Researcher: The target is succinate dehydrogenase from Rhodobacterales: MLRALAIGLTAVSLSGCVTDGIVQDTSREAAKRVVTPIVVDKFPGGNTEAYSNCIIDNATTDEIFSLAKAAVTGVDQSTVNTVVTISTRGDTLKCFLKAELGSVTG

The starting nanobody, numbered sequentially along its chain, is: QVQLVESGGGLVQAGGSLTLSCVASGRTFHFLPIGWFRQAPGKEREFVAAIQPLLGKTNYADSVKGRFTISRDDAKNTVYLQMNSLKPEETAVYYCAALLKGDDDYDEDSVDYWGQGTQVTVSS

In silico complex, binder last:
Amino acid sequence: MLRALAIGLTAVSLSGCVTDGIVQDTSREAAKRVVTPIVVDKFPGGNTEAYSNCIIDNATTDEIFSLAKAAVTGVDQSTVNTVVTISTRGDTLKCFLKAELGSVTG
Amino acid sequence: QVQLVESGGGLVQAGGSLTLSCVASGRTFHFLPIGWFRQAPGKEREFVAAIQPLLGKTNYADSVKGRFTISRDDAKNTVYLQMNSLKPEETAVYYCAALLKGDDDYDEDSVDYWGQGTQVTVSS
């Protein structure tokens, strides 16, 4: 994440940290809006909210920003491929499974 | 618990064909990488084939490539292993497996859930 746009010459670090945190939180929300319809399409009848959260929680920072960018530029094949990559990641699979097993026992 | 139930095993003559089926429980099928392993008498369990969810990427052991085909039918929660041109050395118990590690190799230690196995016997 960039912090190079600090106001004043080099008070960058503090402003950058706060700005980066706010941008990252906004980016996660935008990314989730992109991911949710793809989850509905790829996992019909599945636990959409939990799977979307699993994908967002196991995405890298670069993947989050890429997905968030798609909220503005539109979803394309690269967006879908990114979601598939995250969805087949071991920690994401375990997150999905936990969501399904917890649901059954709940 | 991920539940995997195999079927389709039996006796077949060398050169013949069989189709194995693996049915996975509930909604877990849609995200599960599923594969097949086999264990011949007196041998270690070895990888045969796997198929990823979503885009359906497949992997095969060299010994079966070109003769075996793995596929998935999401509507039936089922993975199939089509085995053609069977050889007597392919006599084994075949196990369906779920592979939640999500990475590189398909050895026995990477399997998180096993089915109970189905016997395939290829007579000469």

Modeller: Every structure and binding outcome here is computed rather than measured.

Researcher: Should we avoid combining F to G at position 31, L to T at 54 and L to F at 100 in the binder?

Modeller: Yes, predicted binding drops sharply. In CDR1, F31 lies against the target's F43, Y51, L93, F96, L97 and E100, while L54 in CDR2 meets K42, F43 and V84. Glycine and threonine probably leave much of that greasy surface uncovered, but the mutant has no reliable modelled position to confirm it.

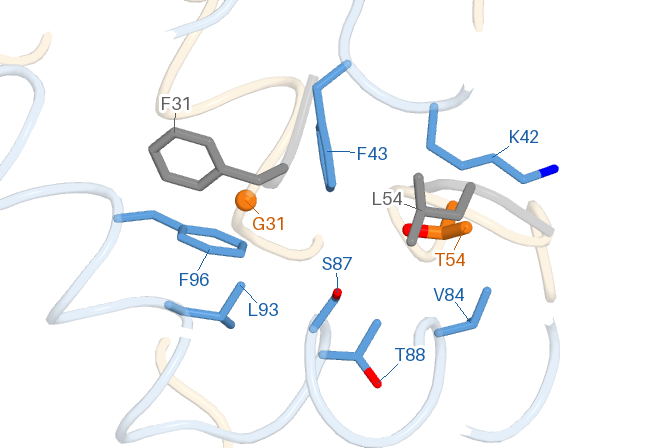
F to G at 31 and L to T at 54, overlaid on the earlier pose near target F43, V84 and F96, with old side chains gray, new ones orange and target residues blue. In every panel, a dashed line is a polar contact in that particular model; the discussion ignores those that don't recur across predictions.

Researcher: Do T to K at position 28, Q to W at 52 and L to V at 54 weaken or strengthen binding?

Modeller: They greatly weaken it in the prediction, leaving the pose uncertain. The binder's T28 and Q52 only graze the target, so larger replacements might crowd it, while valine shortens the reach of L54.

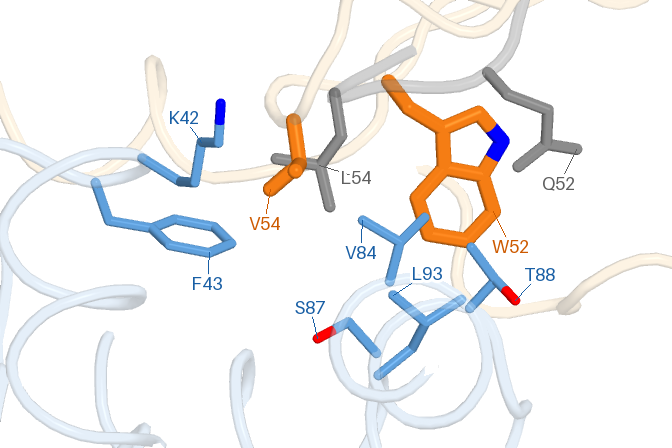
L to V at 54 and Q to W at 52, with target K42, F43 and T88.

Researcher: Do F to W at position 31, P to Y at 53 and Y to I at 113 reduce binding?

Modeller: Yes, expected binding falls a long way, and no clear arrangement emerges. The binder's P53 rests on target T88, and its Y113 on target L97. Bigger rings at 31 and 53 may not fit.

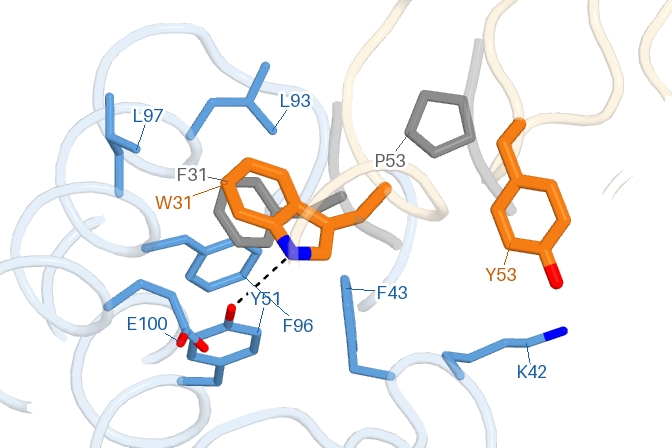
F to W at 31 and P to Y at 53, with target F43, Y51 and F96.

Researcher: Should T to S at position 28, L to W at 99 and K to V at 101 be avoided?

Modeller: As a set, yes: modelled binding is far poorer, with no dependable pose. All three original residues merely brush the target, so their contacts don't explain the loss.

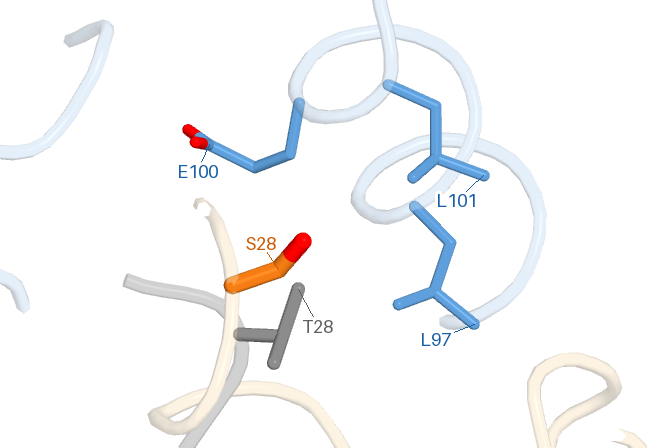
T to S at 28, with target L97, E100 and L101.

Researcher: Do R to L at position 27, G to R at 102 and Y to E at 113 weaken or strengthen binding?

Modeller: They are predicted to weaken it severely, and the placement is unresolved. The binder's R27 forms a salt bridge with target E100, which leucine cannot make. Glutamate also puts a charge where Y113 covered the target's hydrophobic L97, a likely mismatch.

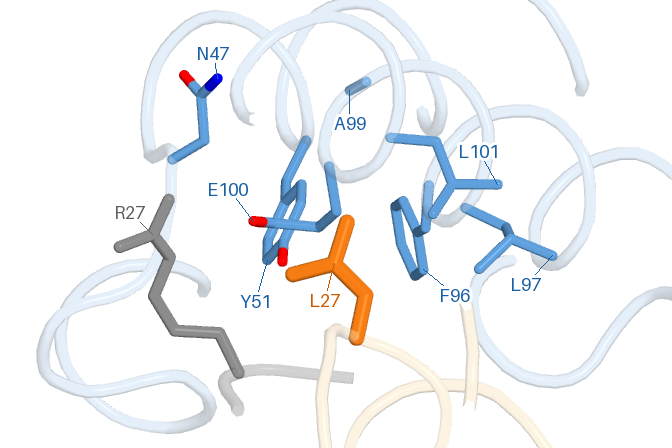
R to L at 27, overlaid on the earlier pose near target Y51, L97 and E100.

Researcher: Do R to Q at position 27, L to I at 55 and L to Y at 100 reduce binding?

Modeller: Yes, computed binding is much lower, without a trustworthy pose. Glutamine lacks the charge for the salt bridge, and the two leucines that lie against target V84 and L93 change shape. Any of these could matter.

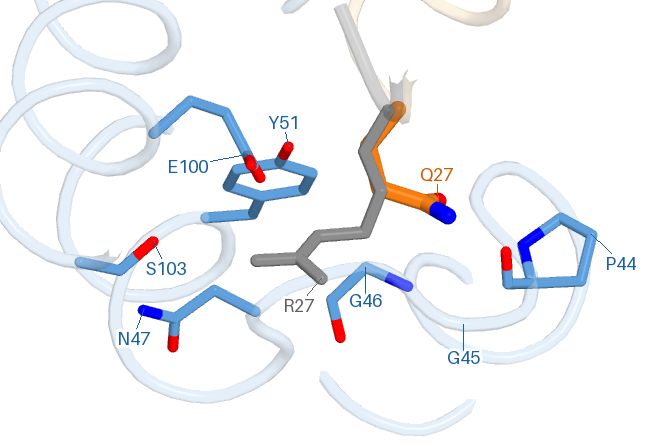
R to Q at 27, with target G45, Y51 and E100.

Researcher: Should we avoid R to L at position 27 with F to N at 31 and L to K at 55?

Modeller: Yes, predicted binding falls steeply and the docking is uncertain. Besides removing the salt bridge, this mutant puts polar groups where F31 and L55 met hydrophobic target residues, and burying such groups is usually costly.

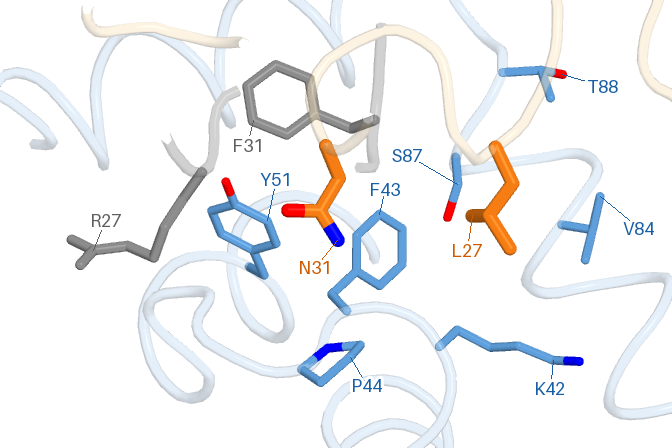
F to N at 31 and R to L at 27, with target F43, Y51 and V84.

Researcher: Do R to S at position 27, L to F at 54 and L to W at 55 weaken or strengthen binding?

Modeller: They weaken it heavily in the model, which finds no convincing fit. Both leucines touch target V84, where two aromatic rings may be too bulky, and serine cannot replace the arginine's charge.

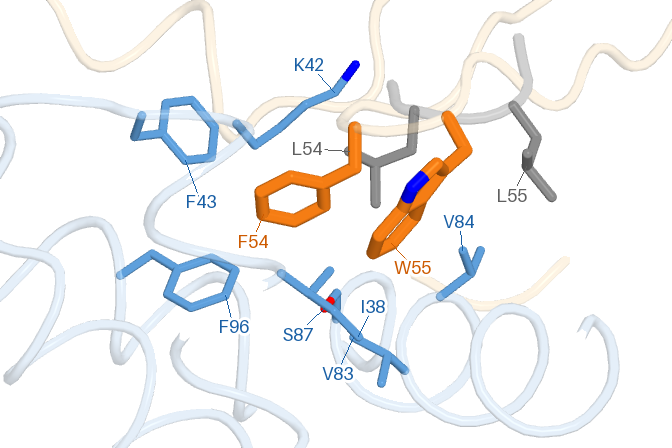
L to F at 54 and L to W at 55, with target K42, F43 and V84.

Researcher: Do H to S at position 30, Q to E at 52 and L to V at 100 reduce binding?

Modeller: No, predicted binding holds about level. Positions 30 and 52 stay in only light contact. In CDR3, V100 reaches target K94 and L97 as well as L93, and the binder's K101 gains a backbone hydrogen bond with target G90. However, F31 loses target L93 and Y113 loses target L97, perhaps cancelling those gains. The starting design remains the current lead.

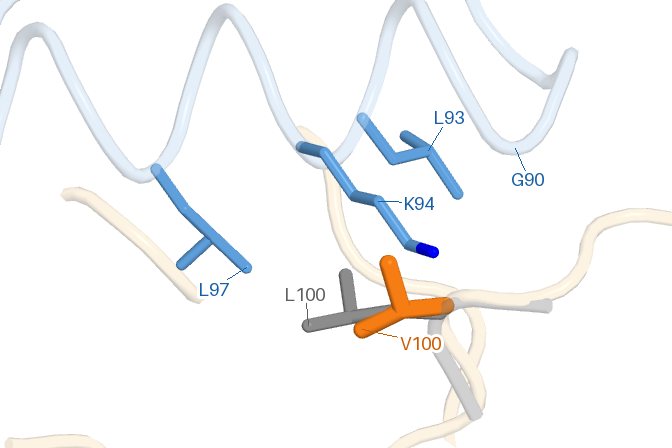
L to V at 100, with target L93, K94 and L97.

Researcher: Should T to P at position 28, P to T at 33 and Y to W at 113 be avoided?

Modeller: Together, yes: expected binding is far weaker and the pose unclear. The binder's P33 sits against target L93. Removing one proline and adding another could reshape CDR1, while tryptophan may crowd target L97.

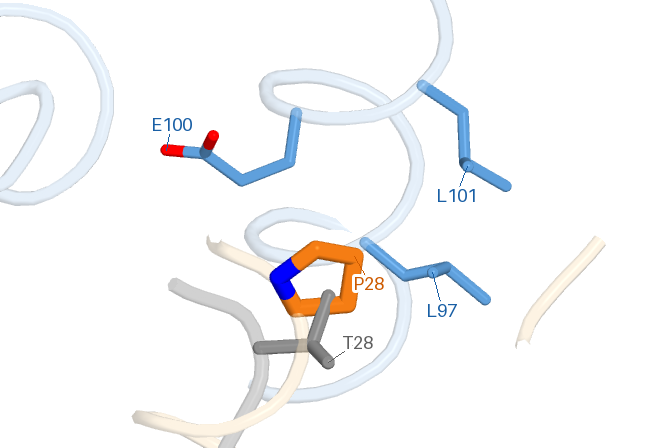
T to P at 28, with target L97, E100 and L101.

Researcher: Do L to T at position 55, L to V at 100 and K to G at 101 weaken or strengthen binding?

Modeller: They strengthen it in the prediction, and this mutant becomes the current lead. V100 moves from target L93 to K94, while T55 and G101 only skim the surface. The binder's Q52 settles against target T88, and L54 trades K42 and V84 for S87 and T88, though P33 loses L93. Smaller side chains may let the loops reseat, but no single change can be credited.

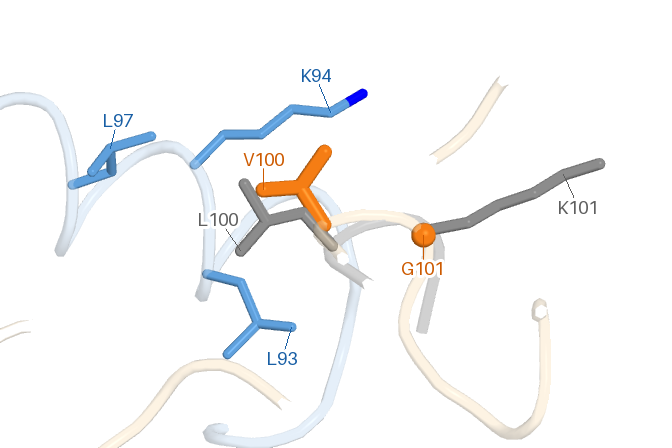
L to V at 100 and K to G at 101, with target L93, K94 and L97.

Researcher: On that lead, do R to Y at position 27, Q to H at 52 and D to M at 112 reduce binding?

Modeller: Yes, modelled binding drops greatly. In the lead, R27 touches target E100 and hydrogen bonds to the G45 backbone. Y27 instead bonds to the backbone of F43 and P44 and lies along F43, G45, G46 and Y51. H52 and M112 keep their predecessors' contacts with target T88 and L97. Elsewhere, F31 loses target L93, and both L54 and the hydrogen bond from D103 lose target T88, which may outweigh the tyrosine's new contacts.

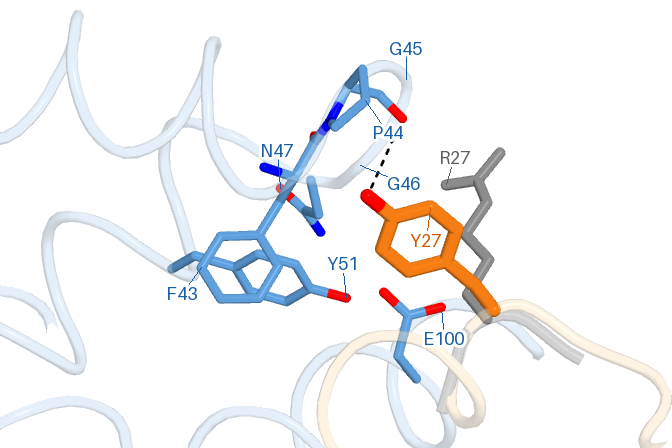
R to Y at 27, with target F43, P44, G45 and Y51.

Researcher: Should we avoid F to T at position 31, L to P at 54 and D to R at 103?

Modeller: Yes, computed binding is much worse, with no settled pose. Threonine offers less hydrophobic surface than F31, proline may distort CDR2, and arginine reverses the charge of a residue that hydrogen bonds to target T88.

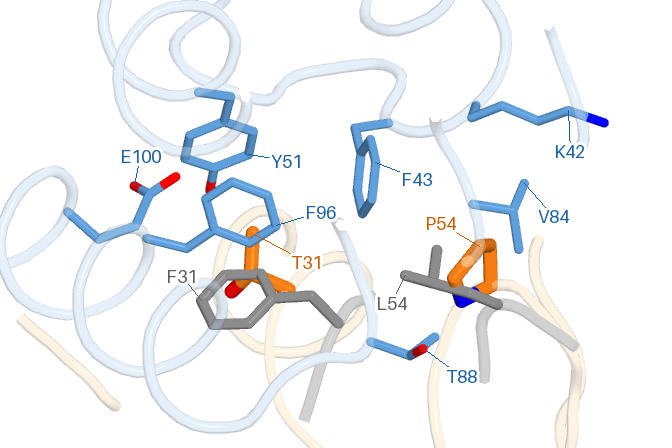
F to T at 31 and L to P at 54, with target F43, T88 and F96.

Researcher: Do R to Y at position 27, F to I at 31 and D to A at 103 weaken or strengthen binding?

Modeller: They are predicted to strengthen it, making this the current lead. Y27 again bonds to the target's F43 and P44 backbone and covers the neighbouring loop and Y51, now touching E100 too. I31 keeps F43, Y51 and F96 but gives up L93, L97 and E100, while the binder's P33 and L32 pick up L93 and L97 respectively. A103 bonds to target T88 backbone to backbone, which needs no aspartate, and L54 swaps S87 for K42. Since Y27 also appeared in a much poorer mutant, its value probably depends on the accompanying changes.

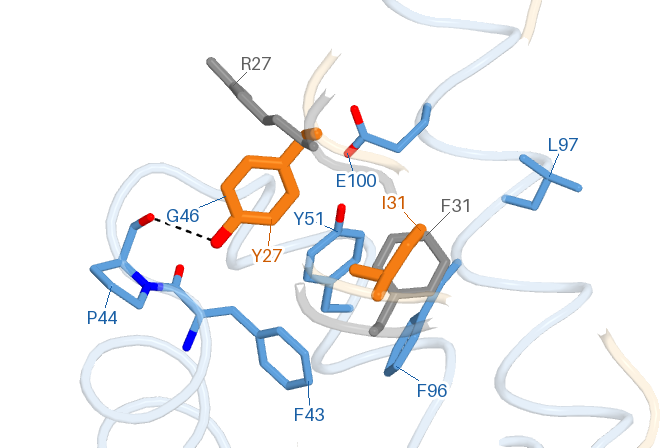
R to Y at 27 and F to I at 31, with target F43, P44, Y51 and F96.

Researcher: From there, do Y to M at position 27, Q to N at 52 and L to R at 99 reduce binding?

Modeller: Yes, predicted binding falls sharply. M27 retains several contacts but, lacking a hydroxyl, loses both hydrogen bonds to the target backbone. The shorter N52 hardly reaches target T88, and R99 makes no lasting contact. The binder's L32 and P33 also lose target L93, and small gains at 54 and 100 apparently don't compensate.

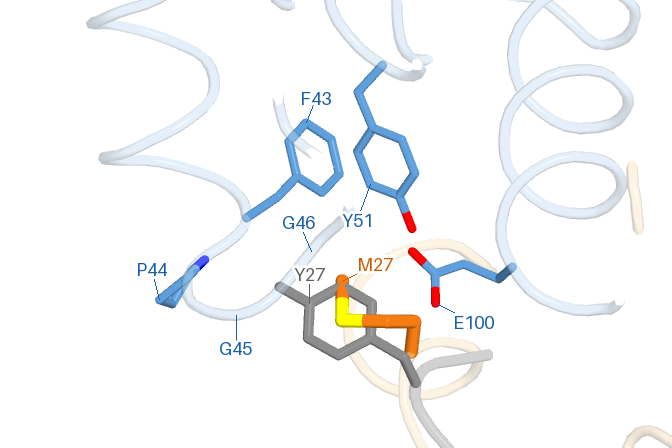
Y to M at 27, with target F43, P44, G46 and Y51.

Researcher: Should I to V at position 31, L to F at 32 and L to G at 54 be avoided?

Modeller: Yes, expected binding drops steeply and the placement becomes unreliable. Valine and glycine remove hydrophobic bulk beside target F43, while phenylalanine may be too large where L32 meets target L93 and L97.

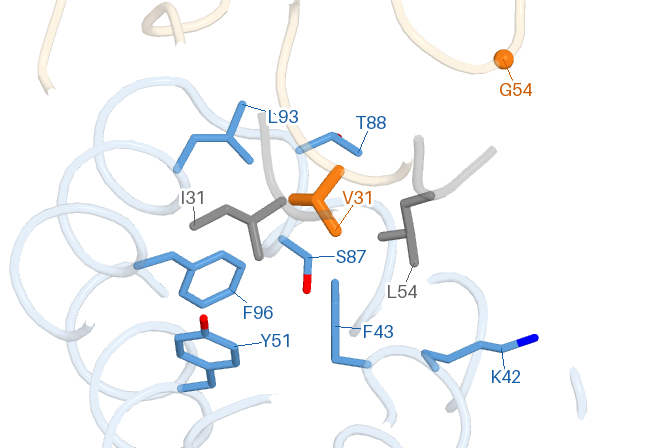
I to V at 31 and L to G at 54, with target F43, Y51 and T88.

Researcher: Which design is best overall?

Modeller: The current lead, carrying Y27, I31, T55, V100, G101 and A103. It has a confidently modelled interface and is predicted to bind far better than the start: QVQLVESGGGLVQAGGSLTLSCVASGYTFHILPIGWFRQAPGKEREFVAAIQPLTGKTNYADSVKGRFTISRDDAKNTVYLQMNSLKPEETAVYYCAALVGGADDYDEDSVDYWGQGTQVTVSS

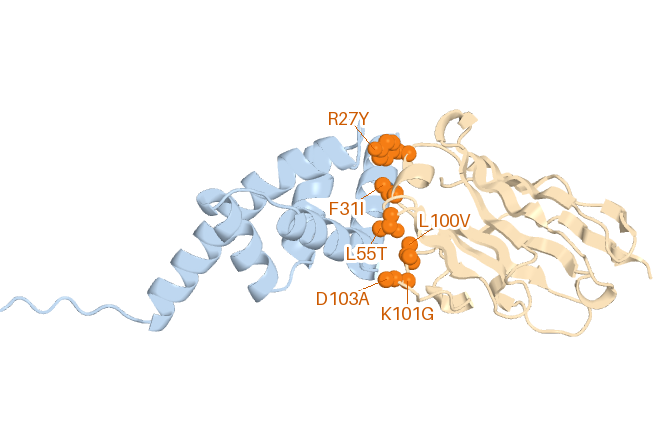
The final complex, with the target pale blue, the binder pale orange and the changed side chains as orange spheres.

Researcher: What does this target want from a binder?

Modeller: The predictions favor covering its hydrophobic helical surface with mostly medium-sized side chains: isoleucine at binder position 31 against F43, Y51 and F96, leucine at 32 and proline at 33 against L93, and leucine at 54 between F43, V84 and T88. Valine at 100 meets target K94, and tyrosine at 113 covers L97.

They also favor hydrogen bonds to the target backbone, from tyrosine at 27 to F43 and P44 and from the main chain of alanine at 103 to T88, with glutamine at 52 alongside T88. The starting salt bridge is dispensable in that setting, and small residues are accommodated at 55 and 101.

They disfavor mutants with tiny or polar residues at 31, bulky rings added to CDR2, or replacements for L54 or Y113. Because every change came with others, these preferences are inferences from combinations.